An exposed phenylalanine, set on a strand of the chaperone NapD from Burkholderiales, lay at the heart of the site covered by an 85-residue minibinder.

Target sequence: MSSSGALLQCTQKTIESNALNISSAIVYAKSDREPDLREQLLQVQGVEVHASTEDGKIIVTIEAENDRDAIDTYEAIGRLDGVLNVAMIFQQTESHPDQELVKCK

Starting binder: MARVVRELVRELRRNGYYDYAQAFILIYNAIRENEIRITPYQFGRFLLRILKRKQREYRRSRRFRRLWRRLMRIHRRYFGRVLHQ

Predicted complex (target, then binder):
Amino acid sequence: MSSSGALLQCTQKTIESNALNISSAIVYAKSDREPDLREQLLQVQGVEVHASTEDGKIIVTIEAENDRDAIDTYEAIGRLDGVLNVAMIFQQTESHPDQELVKCK
Amino acid sequence: MARVVRELVRELRRNGYYDYAQAFILIYNAIRENEIRITPYQFGRFLLRILKRKQREYRRSRRFRRLWRRLMRIHRRYFGRVLHQ
Repeated sequence: MSSSGALLQCTQKTIESNALNISSAIVYAKSDREPDLREQLLQVQGVEVHASTEDGKIIVTIEAENDRDAIDTYEAIGRLDGVLNVAMIFQQTESHPDQELVKCK
Repeated sequence: MARVVRELVRELRRNGYYDYAQAFILIYNAIRENEIRITPYQFGRFLLRILKRKQREYRRSRRFRRLWRRLMRIHRRYFGRVLHQ
């Protein structure tokens, strides 16, 4: 049984529960740690850095496939050395179980 | 509230994207409250990142494509050619 055959038949790969979590937060960091933290943040899955200040405020977006992954990401950011606080700006979950796109044409 | 955010929010609301309009307002308020310096280029990319998921879901929509063009025109008018190159 070839694994390539399984990949071609793996259809119903649960297009995730139709939930997408997109959020933004300000990471408050020790100012002398901000450059290292910025690099560490860029390596966290789903996180992008958009701006920062010299006094250690870093604004990020967090995209996750579900709410559980979003929470895990917030906790991972909070565990980075030098992070004093993570304050959410907004959170948006797009959960639409019936996206009946009747026919694109 | 900055003029560019006001115009972008208006266009989003006119096209039924109320959740994104609210997100843009909250982002603007957070940037202002925390005195975060952000260049026009960074701001444009930030806003585009938030819309990226919706764009994938609606990229066949003529309505969304018209909205996208308007948003880019508004952004370009206020920030020049930041998104050209």

Binder Ala23, Leu26 and Ile27 of helix 2 and Ile50 of helix 3 surrounded that residue, Phe90. The intervening loop rested against neighboring target strands, and binder Arg49 formed salt bridges with target Glu48 and Glu63. All structures and effects described here came from computation, and none was checked by experiment. Each variant was made from the template, the best design up to that point.

## Binder Tyr20 and Phe46

Y20N+F46T was predicted to diminish binding. Tyr20 in helix 2 had hydrogen-bonded to target Glu94, while Phe46 in helix 3 had covered target His50, Ile59 and Thr61. The variant could not be placed reliably on the target, and neither swap could be blamed individually.

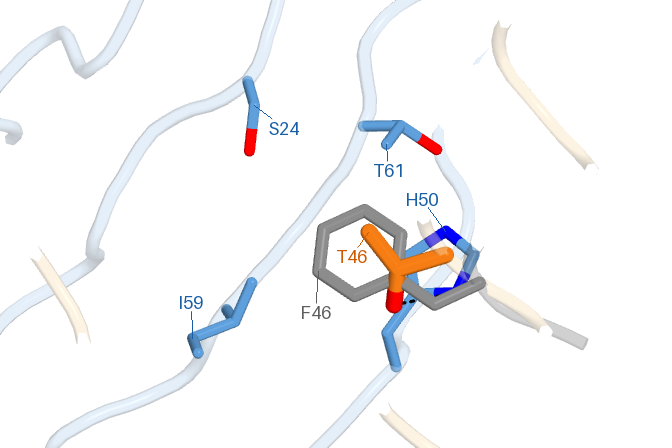
F46T beside target Ser24, His50, Ile59 and Thr61, with the old side chain gray, the new one orange and target residues blue. Dashes in these pictures mark polar contacts in a single prediction; the text follows the consensus of the predictions, so the two can differ.

## Binder Asn34

The calculation strongly disfavored N34L. At the end of helix 2, Asn34 had touched target Ile26 and hydrogen-bonded to Tyr28, with a backbone hydrogen bond linking it to Lys57. Leucine left the binding geometry uncertain. It is similar in size but lacks the amide, which suggested that polar pairing mattered here.

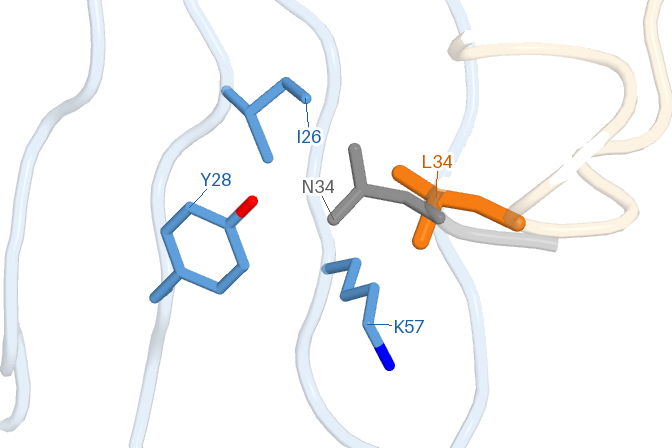
N34L with target Ile26, Tyr28 and Lys57.

## Binder Arg53

R53F was predicted to boost binding and entered the template. In helix 3, arginine had rested against target Leu20, whereas phenylalanine also reached Asn21 and Ile22. A flat, nonpolar ring probably covered this patch better than a flexible, charged chain. The gain came although binder Tyr20 lost its hydrogen bond to target Glu94.

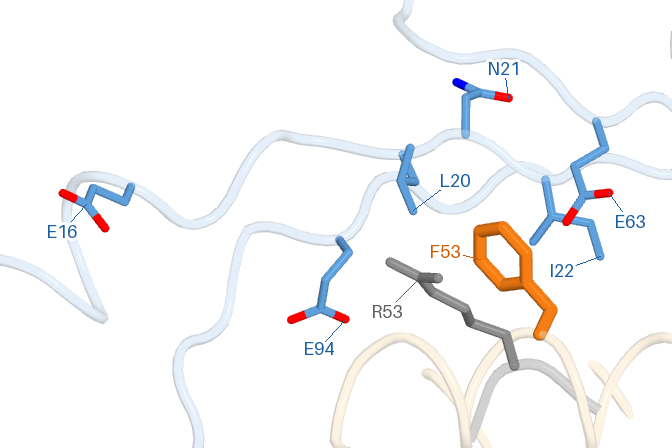
R53F near target Leu20, Asn21 and Ile22.

## Binder Lys54

Predicted binding diminished sharply with K54N. Lys54 in helix 3 had formed a salt bridge with target Glu94, which the shorter, neutral asparagine scarcely reached. Lost charge pairing was a plausible cause, and added contacts from binder Ile36 and Arg49 did not compensate.

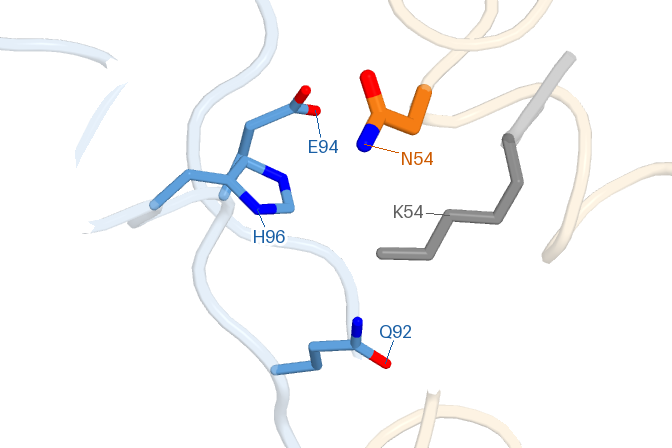
K54N with target Gln92, Glu94 and His96.

## Binder Ala23

A23L was heavily disfavored by the calculation. Leucine kept alanine's contact with target Phe90 and extended to Gln92. Farther away, however, binder Asn34 no longer nestled against target Lys57, and binder Ile36 parted from target Thr53. Accommodating leucine's particular shape may have shifted helix 2 and the following loop.

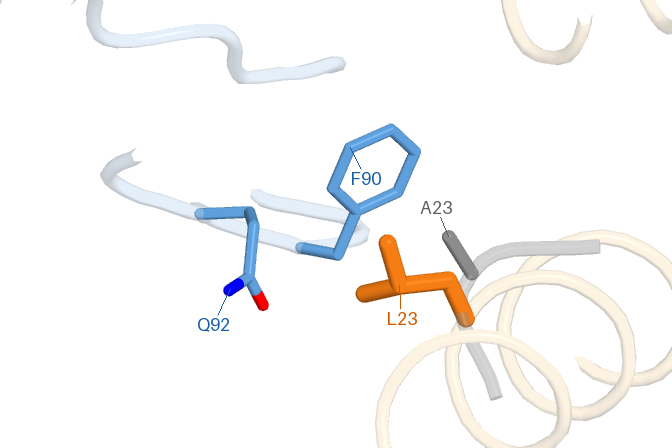
A23L beside target Phe90 and Gln92.

## Binder Ile36

I36S was predicted to diminish binding greatly. From the loop, isoleucine had lain against target Thr53 and Ile59; with serine, no dependable arrangement of the complex emerged. A small hydroxyl-bearing side chain probably could not replace that hydrophobic cover.

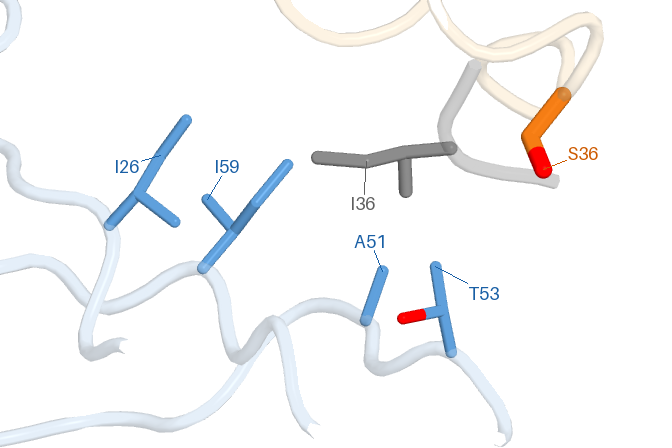
I36S, laid onto the earlier design's pose, with target Ile26, Ala51, Thr53 and Ile59.

## Binder Phe46

The calculation favored F46L, which joined R53F in the template. Phenylalanine had spanned target Ser24, His50, Ile59 and Thr61, and leucine retained only His50. Meanwhile, binder Ile27 gained contact with target Ile89, and binder Ile36 with target Ile26. A smaller but still hydrophobic side chain may have let the surrounding interface settle.

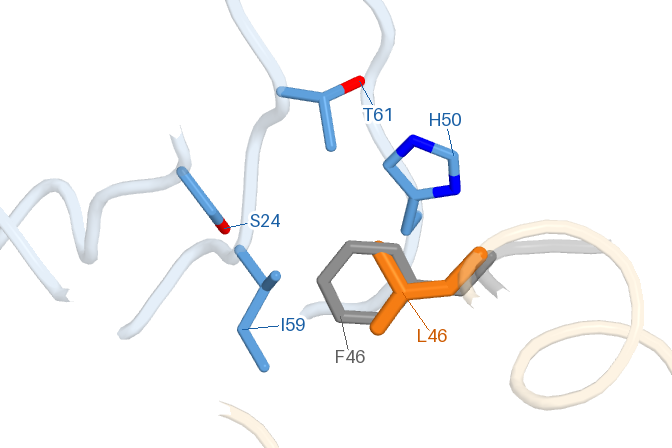
F46L with target Ser24, His50, Ile59 and Thr61.

## Binder Ile36 and Gln42

With I36L+Q42V, predicted binding diminished steeply. Ile36 had touched target Ile26, Thr53 and Ile59, whereas leucine met Lys57 and Ile59. Valine in helix 3 preserved glutamine's contact with target Ala51. The altered loop contacts hinted that branching mattered at position 36, though the swaps were not separated.

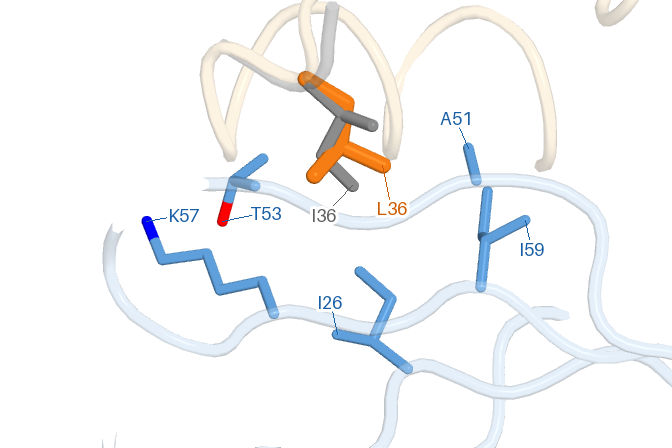
I36L among target Ile26, Thr53, Lys57 and Ile59.

## Binder Ile27 and Glu57

I27V+E57R left predicted binding about the same and was not kept. The shorter valine held target Phe90 but gave up Ile89. In helix 3, arginine leaned on target Leu20 where glutamate had only grazed Glu94, and binder Tyr58 gained a hydrogen bond to target Glu94. Gains and losses may have canceled.

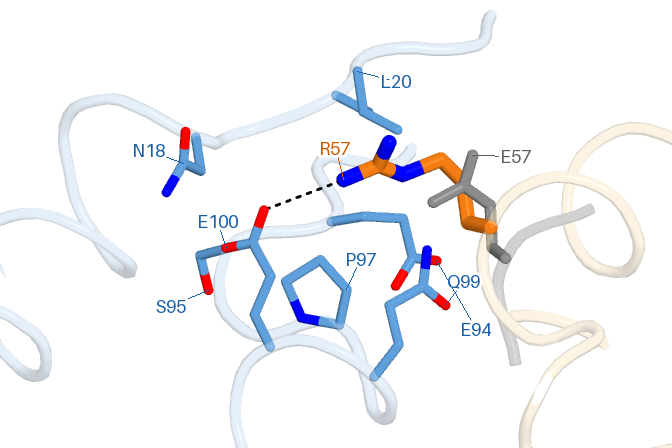
E57R near target Leu20, Glu94 and Pro97.

## Binder Gln42

The calculation was essentially indifferent to Q42E, so the template stood. Glutamate kept the contact with target Ala51 and added His50. The two side chains are nearly alike in shape, and the new charge apparently mattered little.

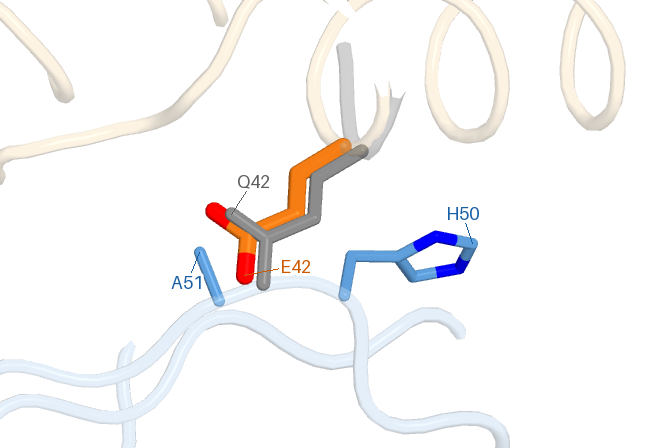
Q42E beside target His50 and Ala51.

## Binder Asn34 and Ile50

N34L+I50L was predicted to diminish binding severely. Leu34 touched target Ile26 and Lys57 but lacked asparagine's hydrogen bonds to Tyr28 and Lys57. Leu50 stayed on target Phe90 and also reached Ile22. Since N34L alone had been very costly, it was the likelier cause, leaving the effect of I50L unresolved.

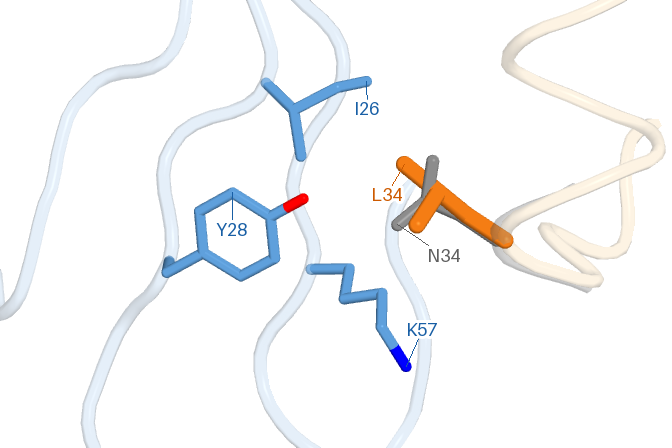
N34L beside target Ile26, Tyr28 and Lys57.

## Binder Ala23 and Tyr58

A23I+Y58R made little difference to predicted binding and was not carried forward. Ile23 added target Gln92 to alanine's Phe90 contact. In helix 3, Arg58 brushed target Pro97, where tyrosine had lacked a consistent partner. Unlike A23L, this variant spared the contacts of binder Asn34 and Ile36. Bulk alone thus seemed not to explain position 23, although the template differed and a second swap was present.

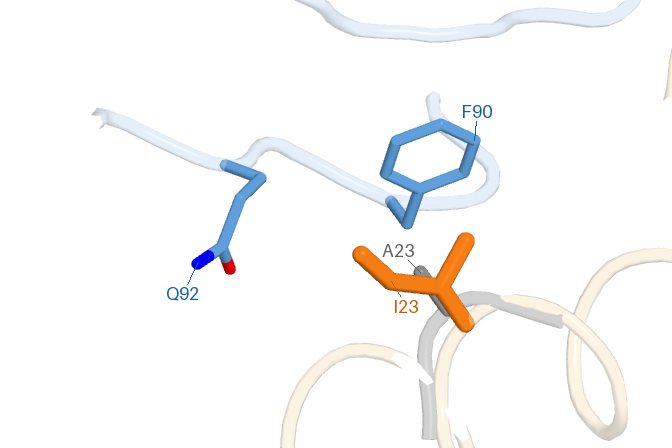
A23I with target Phe90 and Gln92.

## Binder Ile27 and Phe53

The calculation strongly disfavored I27K+F53L. Ile27 had covered target Ile89 and Phe90, and Phe53 had by now bridged two target segments, Leu20 to Ile22 and Gln92 to Glu94. No trustworthy placement was found for the variant. Burying lysine's charge, removing the ring, or both could have been responsible.

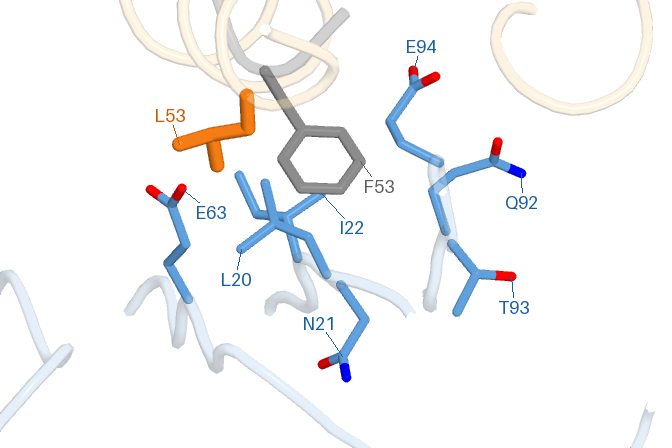
F53L, laid onto the earlier design's pose, with target Leu20 to Ile22 and Gln92 to Glu94.

## Asparagine at binder position 53

F53N was predicted to diminish binding. In place of the ring's broad coverage, asparagine made only glancing contact with target Leu20, Ile22 and Glu63. Its short, polar side chain seemed unable to span the two target segments.

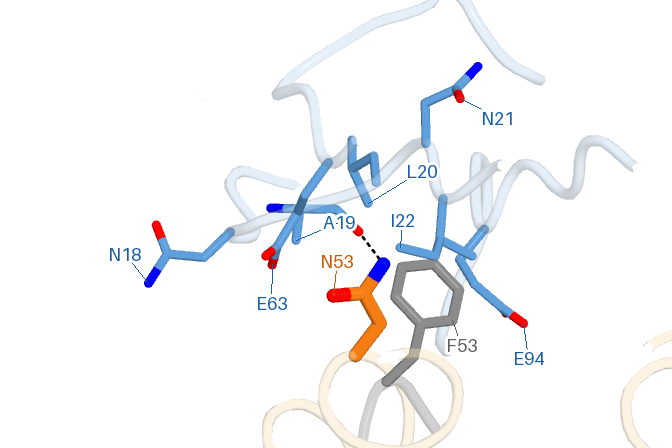
F53N near target Leu20, Ile22 and Glu63.

## Serine at binder position 53

F53S was also disfavored by the calculation. Of phenylalanine's target partners, serine retained only Ile22, and binder Ile27 and Gln42 lost touch with target Ile89 and Ala51, respectively. This supported the inference that position 53 benefited from a large nonpolar surface.

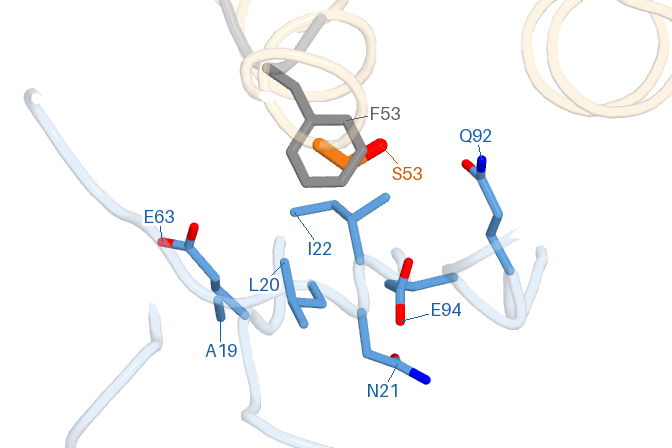
F53S with target Leu20, Ile22, Gln92 and Glu94.

## Binder Leu26 and Glu57

L26T+E57Y diminished predicted binding. Threonine kept leucine's contact with target Ile89. Tyrosine, replacing a glutamate that had hardly reached target Glu94, met Leu20 and Pro97 and formed a backbone-to-backbone hydrogen bond with Asp98. Elsewhere, target Gln92 lost its backbone hydrogen bond with binder Asp19 and its contact with binder Phe53. These mixed changes did not clearly explain the result.

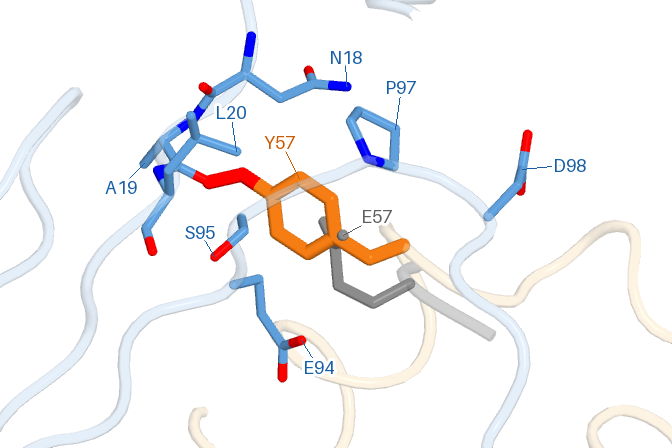
E57Y near target Leu20, Glu94, Pro97 and Asp98.

## Binder Ile27 and Pro40

I27L+P40R was predicted to boost binding, and both swaps entered the template. Leucine covered target Ile89 and Phe90 as isoleucine had, while binder Ala23 gained contact with target Gln92. Position 40, in helix 3, had no lasting target contact before or after. The contacts explained little; both new residues generally suit helices better than those they replaced, but neither could be credited alone.

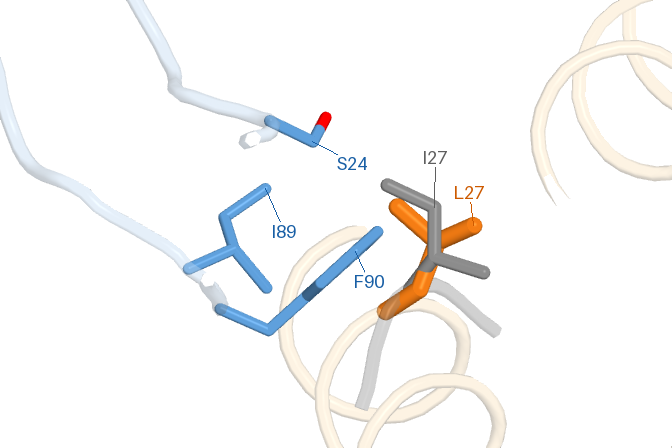
I27L with target Ser24, Ile89 and Phe90.

## Binder Tyr58

Y58R left predicted binding essentially unchanged and was not adopted. Where tyrosine had found no regular partner, arginine formed a salt bridge with target Glu94, which also regained its bonds to binder Tyr20 and Lys54. Binder Phe53, however, lost target Gln92 and Thr93, possibly offsetting the polar gains.

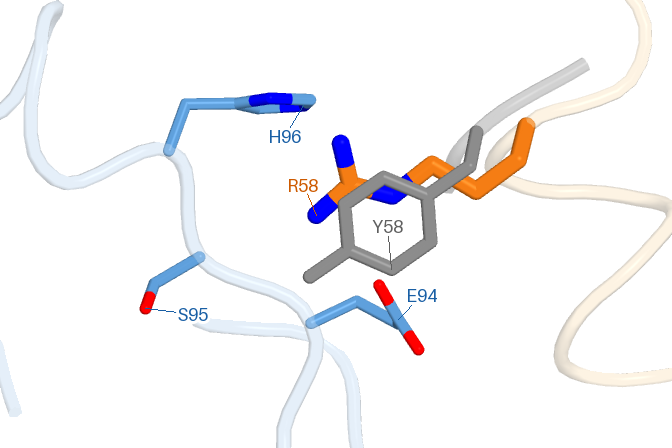
Y58R beside target Glu94, Ser95 and His96.

## What NapD asked of a binder

The best design carried I27L+P40R+F46L+R53F and was strongly favored over the start by the calculation, with a confidently predicted interface.

Final binder: MARVVRELVRELRRNGYYDYAQAFILLYNAIRENEIRITRYQFGRLLLRILKFKQREYRRSRRFRRLWRRLMRIHRRYFGRVLHQ

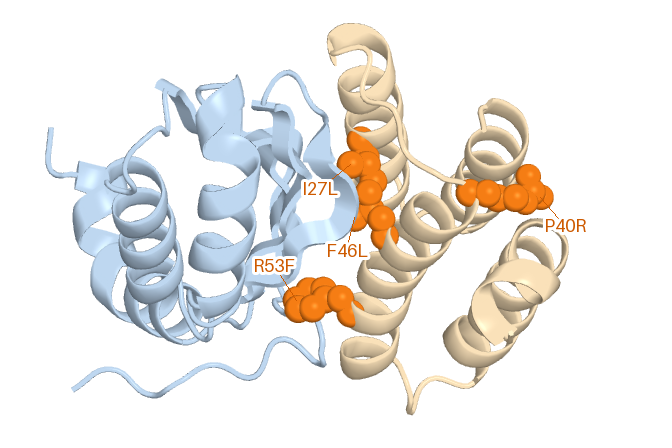
The final complex, with the target pale blue, the binder pale orange and the side chains that differ from the start as orange spheres.

The predictions favored a hydrophobic core with specific polar contacts at its edges. Binder Ala23, Leu27, Ala30 and Ile50 covered target Ile89 and Phe90. Single swaps supported an aromatic ring at binder position 53, against target Leu20 to Ile22; leucine over phenylalanine at 46, beside target His50; isoleucine at 36, over target Thr53 and Ile59; and asparagine at 34, hydrogen-bonded to target Tyr28 and Lys57. Lysine was much preferred to asparagine at 54, although its salt bridge to target Glu94 was absent from the final model. Binder Arg49 still paired with target Glu48 and Glu63 but was never varied.

The calculation argued against small polar side chains at binder positions 36 and 53, against leucine at 23 or 34 and, less certainly, against a charge at 27. Added peripheral contacts from positions 42, 57 and 58 brought no predicted gain in the variants tried, suggesting that fit over the central strands mattered more than a wider footprint.